The binder covers a mixed surface on a bacterial GAF domain: nonpolar side chains from two strands, the end of a helix bearing arginine and glutamate, and several loops, some of them acidic.

Target sequence: MISLSPTSITSRLPLGDFRARCQALCEALRTAHPQYDWIGLYWVDGDHLVLGPWTGDEPTEHTRIPIAQGICGAAVREDQTIIVDDVHSDPRYLSCFVSTRSEIVVPIYADGLVIGEIDIDGKNVKDFDASDQKFLEAIAEFIGREWPGRW

Starting binder, a 90-residue minibinder: QRQRIRRLLRALTAAIKALKRYAREEIFKYERRIQRRRDRHHHHHHHHHHHHHDDDEEVRRIIIIWLTIRPILRPLHAYRRYLQRLLAQQ

Predicted starting complex, target first:
């Protein structure tokens, strides 16, 4: 269930630089959506995705992901949101947490060029659906508009 | 001047879209080769671990395409943004 609009979350972010606002955004998204168990933003850096802000119970080991690897790599290479109903049945999945069962990865664009992605893990199979995709794509659009050209 | 900028903007947008489509189609070719190799492994009744090296050539090609196309796309996107701002000033 999406009970809050993208604007209701983004309009309440604290004043500050892009890094501070992105960290606050991750925290607000997780607070508003119990099924968003771990949230991170990755940025394209050459042939890798590099972890920026994140929130969750524990840090991930995957702080740098090759663009050719994983669900995260696939999302940016294929220029599309990927919803994985069950990560254990997807050969692209990079094991991050024992408890992760589903994942959604949403590309972030600045002026049409993919610059990063929103990566969200869920504890249950099928934690994400088309309504999450629509909501998070609007969040990604907000991030892209504020993108200063570098992390 | 305004109509000339709009014409340039349309041509630039079409060029960006064509370039992105080309890159996506090329990357998809190698992704399909990887998937077909994985499907053939499921055909064997004595199935063991898939070696990471099996996909090395396709992965290298995907990375080359990615690293080649982005330096081209970045200035095109920047120029499109510049033209869009010129229209907004008028």
């Amino acid at each position: 269930m999406i009970s809050l609009s993208p604007t209701s979350i983004t309009s309440r972010l604290p004043l500050g630089d892009f890094r501070a606002r992105c960290q606050a955004l991750c925290e607000a998204l997780r607070t508003a959506h119990p099924q968003y168990d771990w949230i991170g933003l990755y940025w394209v850096d050459g042939d890798h995705l590099v972890l920026g802000p994140w929130t969750g119970d524990e840090p991930t080991e995957h702080t740098r992901i090759p663009i050719a690897q994983g669900i995260c790599g696939a999302a940016v290479r294929e220029d599309q949101t990927i919803i994985v109903d069950d990560v254990h049945s997807d050969p692209r999945y990079l094991s991050c947490f024992v408890s992760t069962r589903s994942e959604i990865v949403v590309p972030i664009y600045a002026d049409g060029l993919v610059i990063g992605e929103i990566d969200i893990d869920g504890k249950n199979v099928k934690d994400f659906d088309a309504s999450d995709q629509k909501f998070l794509e609007a969040i990604a659009e907000f991030i892209g508009r504020e993108w200063p050209g570098r992390w | 001047q305004r109509q000339r900028i709009r014409r340039l903007l349309r041509a630039l947008t079409a060029a960006i879209k064509a370039l992105k489509r080309y890159a996506r189609e090329e990357i998809f070719k190698y992704e399909r080769r990887i998937q077909r190799r994985r499907d053939r492994h499921h055909h064997h009744h004595h199935h063991h671990h898939h070696h990471h090296h099996d996909d090395d050539e396709e992965v290298r090609r995907i990375i080359i395409i990615w690293l080649t196309i982005r330096p081209i796309l970045r200035p095109l996107h920047a120029y499109r943004r510049y033209l869009q701002r010129l229209l907004a000033q008028q």

The binder's second helix makes most of the contacts, running from target Ala68 past Val76 to Leu113 and Asp111. Its first helix reaches target Arg77 and Glu78. All structures here are models, so every effect on binding is a prediction rather than a measurement. Replacements are always in the binder, and each design is built on and compared with the best design so far.

## Design 1

Glu31 goes to Tyr and Trp66 to Thr. Glu31 forms a salt bridge with target Arg77. Trp66 lies against target Val44, Ile67, Val76, Arg77 and Val114 and hydrogen-bonds to the Gly46 backbone. The pair is predicted to be severely damaging, and no reliable binding arrangement emerges. Threonine is probably too small for this nonpolar patch, though the lost charge may also matter.

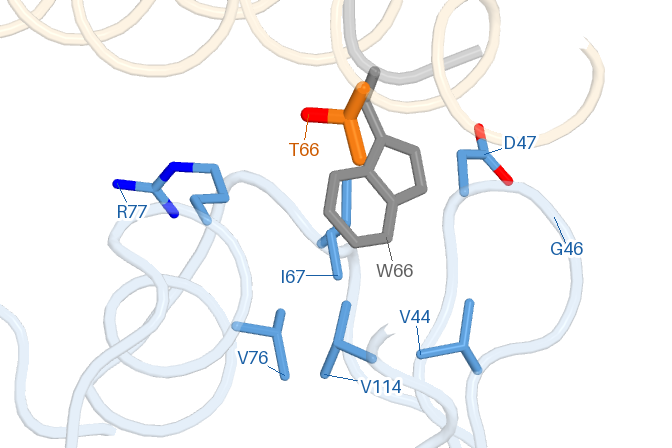
Trp66 to Thr, overlaid on the earlier pose near target Val44, Ile67 and Val76, with the old side chain gray, the new one orange and target residues blue. These views use one predicted model apiece and draw its polar contacts as dashes; the description keeps to bonds found in a majority of the models.

## Design 2

His42, which has no lasting contact, goes to Lys, and His77 goes to Phe. His77 rests against target Asp111, Gly112 and Leu113, hydrogen-bonding to the Asp111 backbone. Predicted binding is stronger, and both replacements are kept. Phe77 retains those neighbors without the hydrogen bond, while Lys42 stays off the target. A nonpolar ring may suit Leu113 better, although neither change is tested alone.

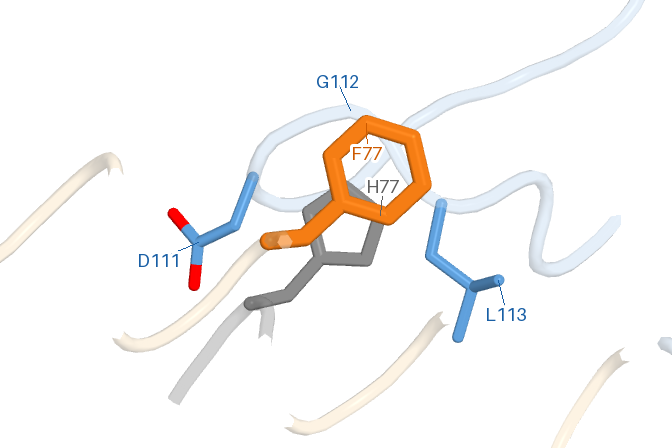
His77 to Phe, beside target Asp111, Gly112 and Leu113.

## Design 3

Ile62, in contact with target Ala68, goes to Thr, and Phe77, beside target Leu113, goes to Tyr. Predicted affinity falls sharply, and the binder's placement becomes uncertain. Each replacement brings a hydroxyl into a nonpolar contact, so either could be responsible.

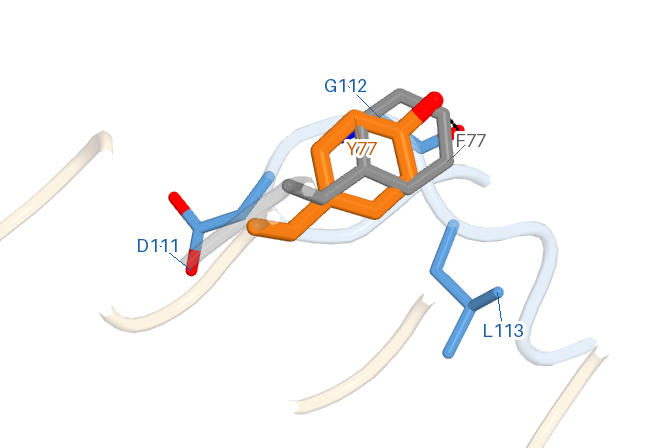
Phe77 to Tyr, near target Asp111, Gly112 and Leu113.

## Design 4

Arg70 goes to Phe and Arg80 to Ala. Arg70 lies along target Leu113 and hydrogen-bonds to the Val114 backbone, while Arg80 only grazes target Gly112. The calculation disfavors this design. The binder adopts a different pose, with Phe70 against target Ile67, Ala68 and Arg77, and Ala80 brushing Leu113. Phenylalanine cannot supply the hydrogen bond, which may help hold the original position.

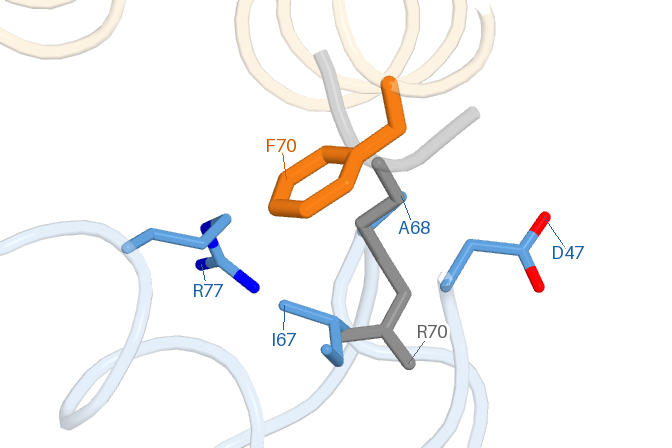
Arg70 to Phe, with the old binder overlaid on the new pose near target Asp47, Ile67, Ala68 and Arg77.

## Design 5

Val59 goes to Glu and Arg81 to Lys. Val59 just reaches target Ala68, and Arg81 forms a salt bridge with target Asp111. The pair is predicted to be advantageous and is carried forward. Glu59 meets target Ala68 and Gln69 and hydrogen-bonds to the latter, Lys81 preserves the salt bridge, and binder Ile63 gains contact with target Ile67 and Ala68. Glutamate's longer, polar reach plausibly explains the gain, though Lys81 may contribute.

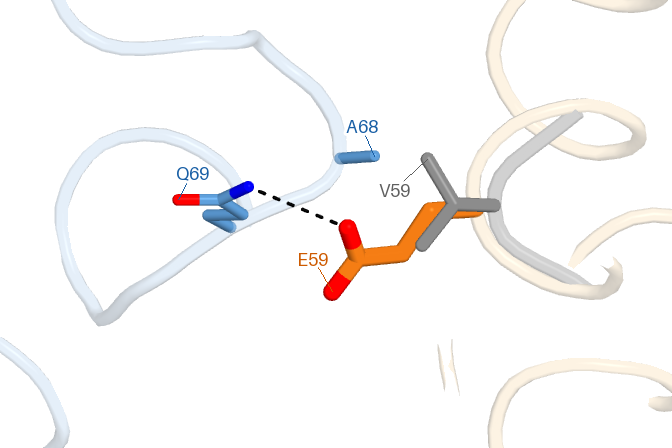
Val59 to Glu, beside target Ala68 and Gln69.

## Design 6

His50, a loop residue without steady contacts, goes to Tyr. Trp66, seated among target Val44, Ile67, Val76 and Arg77, goes to Glu. Predicted binding is far weaker, with no dependable model of the complex. Replacing a broad ring with a charge on this mostly nonpolar patch is the likely cause.

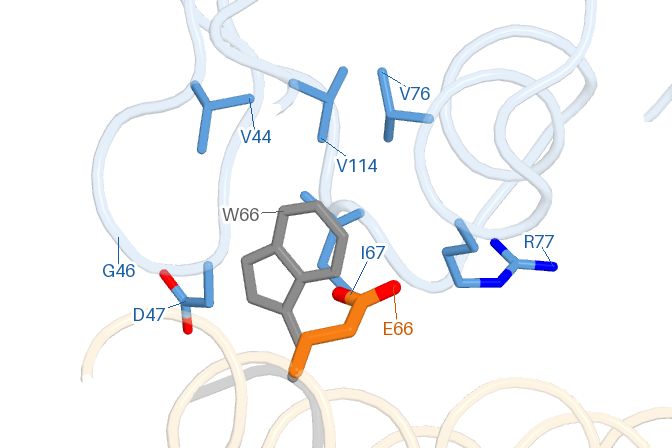
Trp66 to Glu, overlaid on the earlier pose near target Val44, Ile67, Val76 and Arg77.

## Design 7

Ile27, at the fringe of target Arg77, goes to Phe. Arg70, which contacts target Leu113 and the Val114 backbone, goes to Tyr. The design is strongly disfavored by the calculation. Phe27 meets Arg77, and Tyr70 keeps the old contacts and adds target Val44. However, binder Ile63, Trp66 and Phe77 lose touch with target Ile67, Val44 and Asp111, respectively. The added rings may disturb the fit of their neighbors.

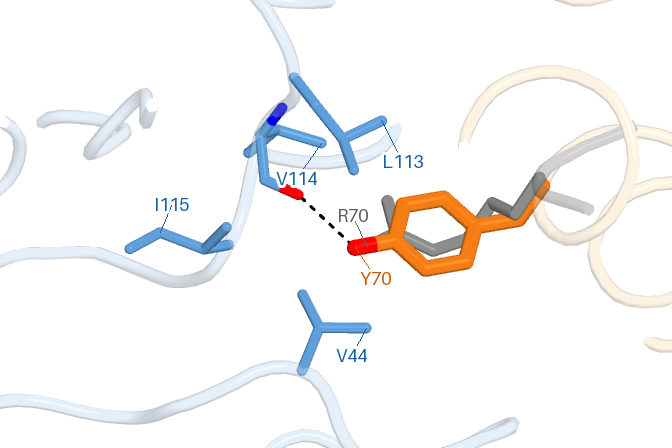
Arg70 to Tyr, near target Val44, Leu113, Val114 and Ile115.

## Design 8

Glu31 goes to Ala and Arg80 to Phe. Glu31 pairs with target Arg77, despite the like charge of Glu78 nearby, and Arg80 skims target Asp111 and Gly112. Predicted affinity falls. Ala31 hardly reaches Arg77, and Phe80 finds no stable partner. Losing the salt bridge probably costs more than is recovered by new contacts, which include one between binder Arg24 and target Asp79.

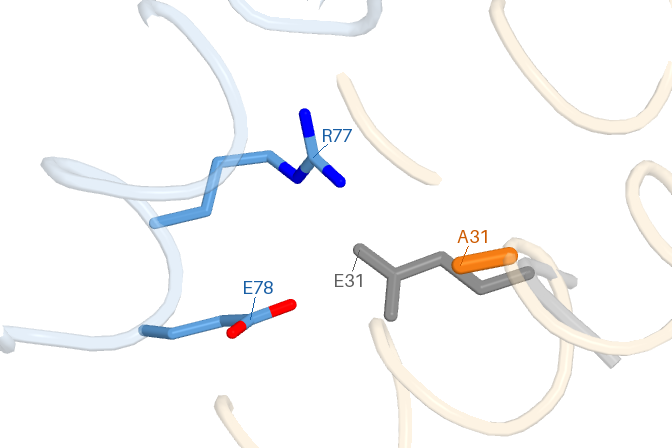
Glu31 to Ala, beside target Arg77 and Glu78.

## Design 9

Phe28, with no persistent contact, goes to Tyr, and Leu67, against target Gly46 and Asp47, goes to Val. The pair is predicted to be tolerated but brings no clear gain and is not kept. Tyr28 stays off the target, Val67 touches only Asp47, and binder Trp66 gains target Val114. A smaller nonpolar residue seems adequate at 67.

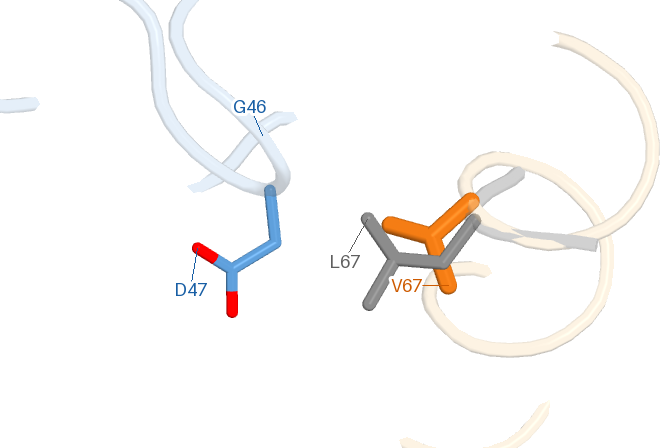
Leu67 to Val, beside target Gly46 and Asp47.

## Design 10

Arg38, hydrogen-bonded to the backbone of target Pro91, goes to Ala. Leu67, on target Gly46 and Asp47, goes to Gln. Predicted affinity drops steeply. Ala38 loses contact and Gln67 only brushes Asp47, although binder Arg24 gains a salt bridge to target Asp79. Since valine is tolerated at 67, glutamine's polarity may be the problem, but the change at 38 cannot be excluded.

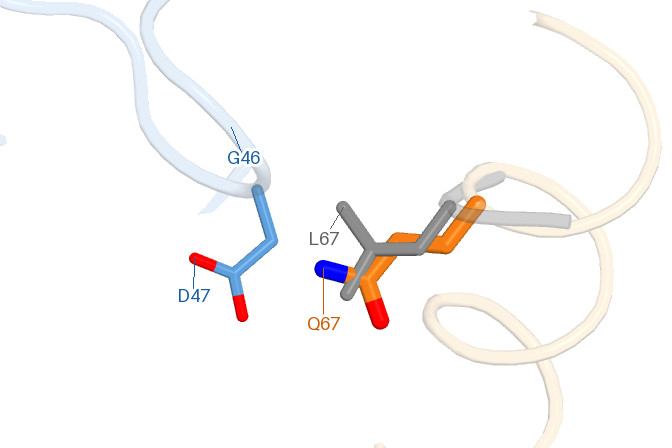
Leu67 to Gln, beside target Gly46 and Asp47.

## Design 11

Ile62 goes to Asp and Arg70 to Lys. The old residues contact target Ala68 and the Leu113–Val114 strand, respectively. This combination is predicted to be highly damaging, and the binder has no convincing placement. Aspartate puts charge into a nonpolar contact, while lysine may not reproduce arginine's hydrogen-bond geometry.

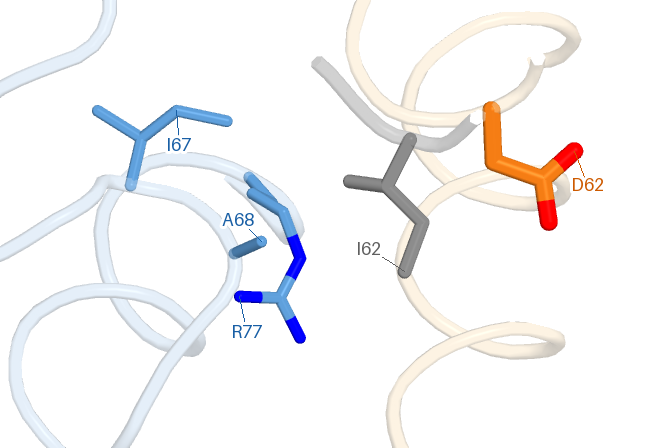
Ile62 to Asp, overlaid on the earlier pose near target Ile67, Ala68 and Arg77.

## Design 12

Arg38 goes to Gln, Pro71 to Lys and Gln84 to Arg. Only Arg38 has a steady contact, its hydrogen bond to target Pro91. The calculation favors this design, and all three replacements are kept. Gln38 merely grazes Pro91, and Lys71 and Arg84 make no lasting contact. Binder Lys20 loses a salt bridge to target Asp79, and Trp66 its hydrogen bond to target Gly46. The contacts do not explain the gain, though removing a proline may steady the second helix.

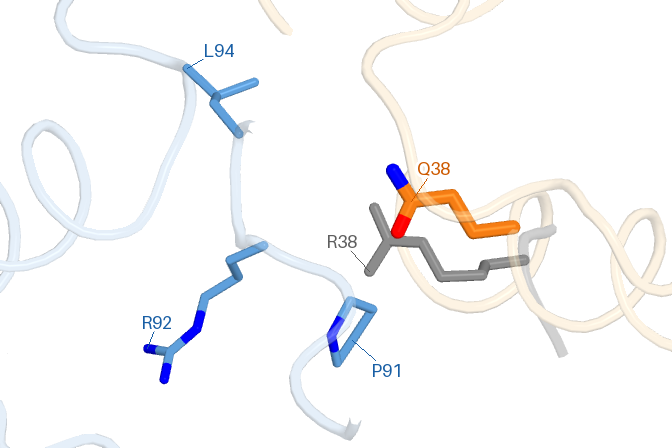
Arg38 to Gln, near target Pro91, Arg92 and Leu94.

## Design 13

His50 goes to Tyr, Glu58 to Asn and Thr68 to Pro, all at positions without steady target contact. Predicted binding is essentially unchanged, and the replacements are set aside. The new residues also stay off the target, and contacts gained elsewhere bring no clear benefit. Tolerance of Tyr50 here points to Glu66 as the trouble in design 6.

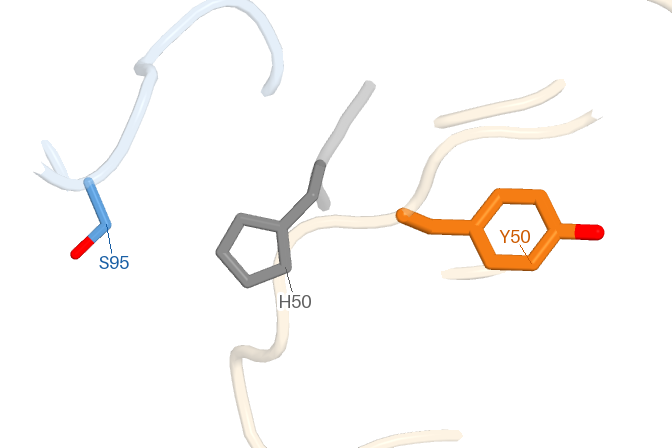
His50 to Tyr, near target Ser95.

## Design 14

Gln35, lightly touching target Pro91, goes to Phe, and Ile62, on target Ala68, goes to Met. Predicted binding is weaker. Phe35 meets target Arg92 and Met62 extends to target Arg77, but binder Glu59 loses its packing against target Gln69. The longer methionine may unsettle that neighboring contact.

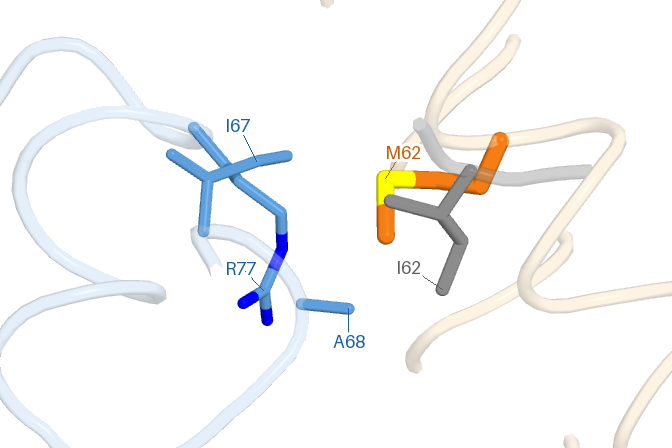
Ile62 to Met, near target Ile67, Ala68 and Arg77.

## Design 15

Arg7 goes to Ala and His44 to Asn, both in the first helix and without regular target contact. The pair is predicted to be neutral and is not retained. Neither new residue engages the target, which probably explains the lack of effect.

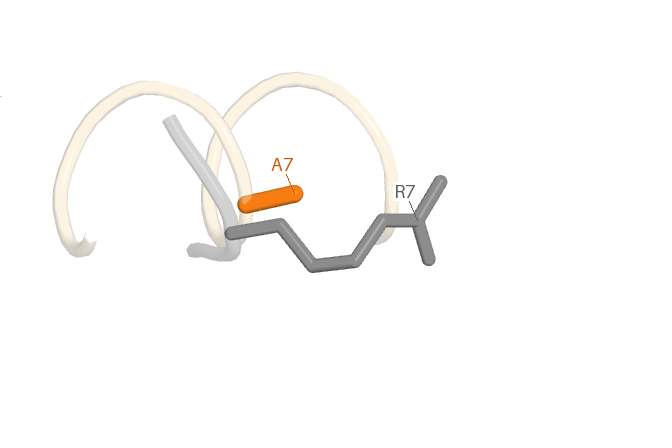
Arg7 to Ala, with no target residue close enough to draw.

## Design 16

Arg24 goes to Met and Ile62 to Val. Arg24 lies against target Glu78, near the like charge of Arg77, and Ile62 contacts target Ala68. Predicted affinity falls by a large margin. Met24 still meets Glu78, but Val62 only skims its target neighbors, and binder Glu59 again loses packing against Gln69. Valine may be too short, and removing a positive charge beside Glu78 may add to the cost.

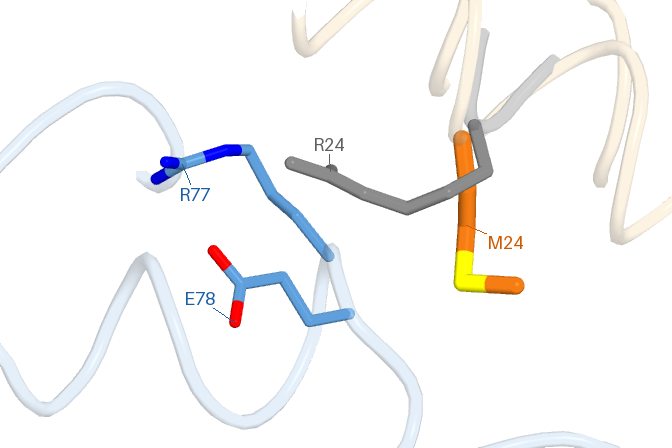
Arg24 to Met, beside target Arg77 and Glu78.

## Design 17

Ile62, on target Ala68, goes to Met, and Arg80, at the edge of target Asp111 and Gly112, goes to Lys. The design is disfavored by the calculation. Met62 touches target Ile67, Ala68 and Arg77, while Lys80 has no steady contact. Binder Glu59 loses both packing and hydrogen bond with target Gln69, and Trp66 loses target Arg77. The resemblance to design 14 suggests that methionine disrupts the local fit.

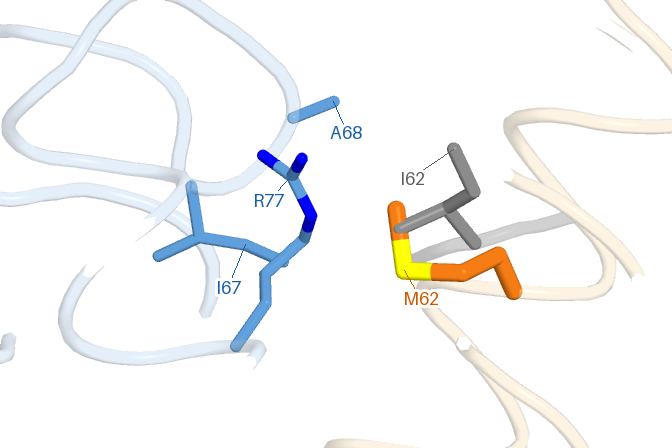
Ile62 to Met, beside target Ile67, Ala68 and Arg77.

## What the predictions favor

Design 12 is the best overall, with a confidently modeled interface and much stronger predicted binding than the start. It carries Gln38, Lys42, Glu59, Lys71, Phe77, Lys81 and Arg84.

Final sequence: QRQRIRRLLRALTAAIKALKRYAREEIFKYERRIQRRQDRHKHHHHHHHHHHHDDDEEERRIIIIWLTIRKILRPLFAYRKYLRRLLAQQ

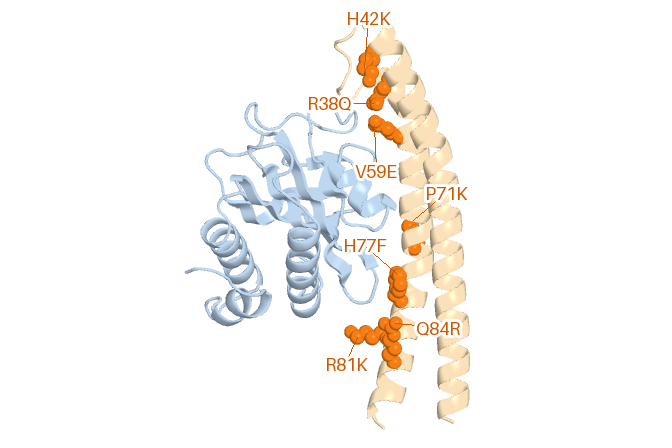
The final complex, with the target pale blue, the binder pale orange and side chains that differ from the start as orange spheres.

The predictions favor a nonpolar center on the binder's second helix: tryptophan at 66 against target Ile67, Val76 and Arg77, isoleucines at 62 and 63 by target Ala68, leucine or valine at 67 by target Asp47, and phenylalanine at 77 by target Leu113.

Around that center, they favor polar side chains with specific target partners: glutamate at 59 for Gln69, glutamate at 31 for Arg77, arginine at 70 for the Val114 backbone, and a positive charge at 81 for Asp111.

Because replacements come in groups, individual effects remain inferences. The pattern argues against small or charged residues at 66, polar ones at 62 or 67, and aromatic rings at 70. Even methionine and valine appear to be poor substitutes for Ile62, so shape seems to matter there as well as nonpolar character.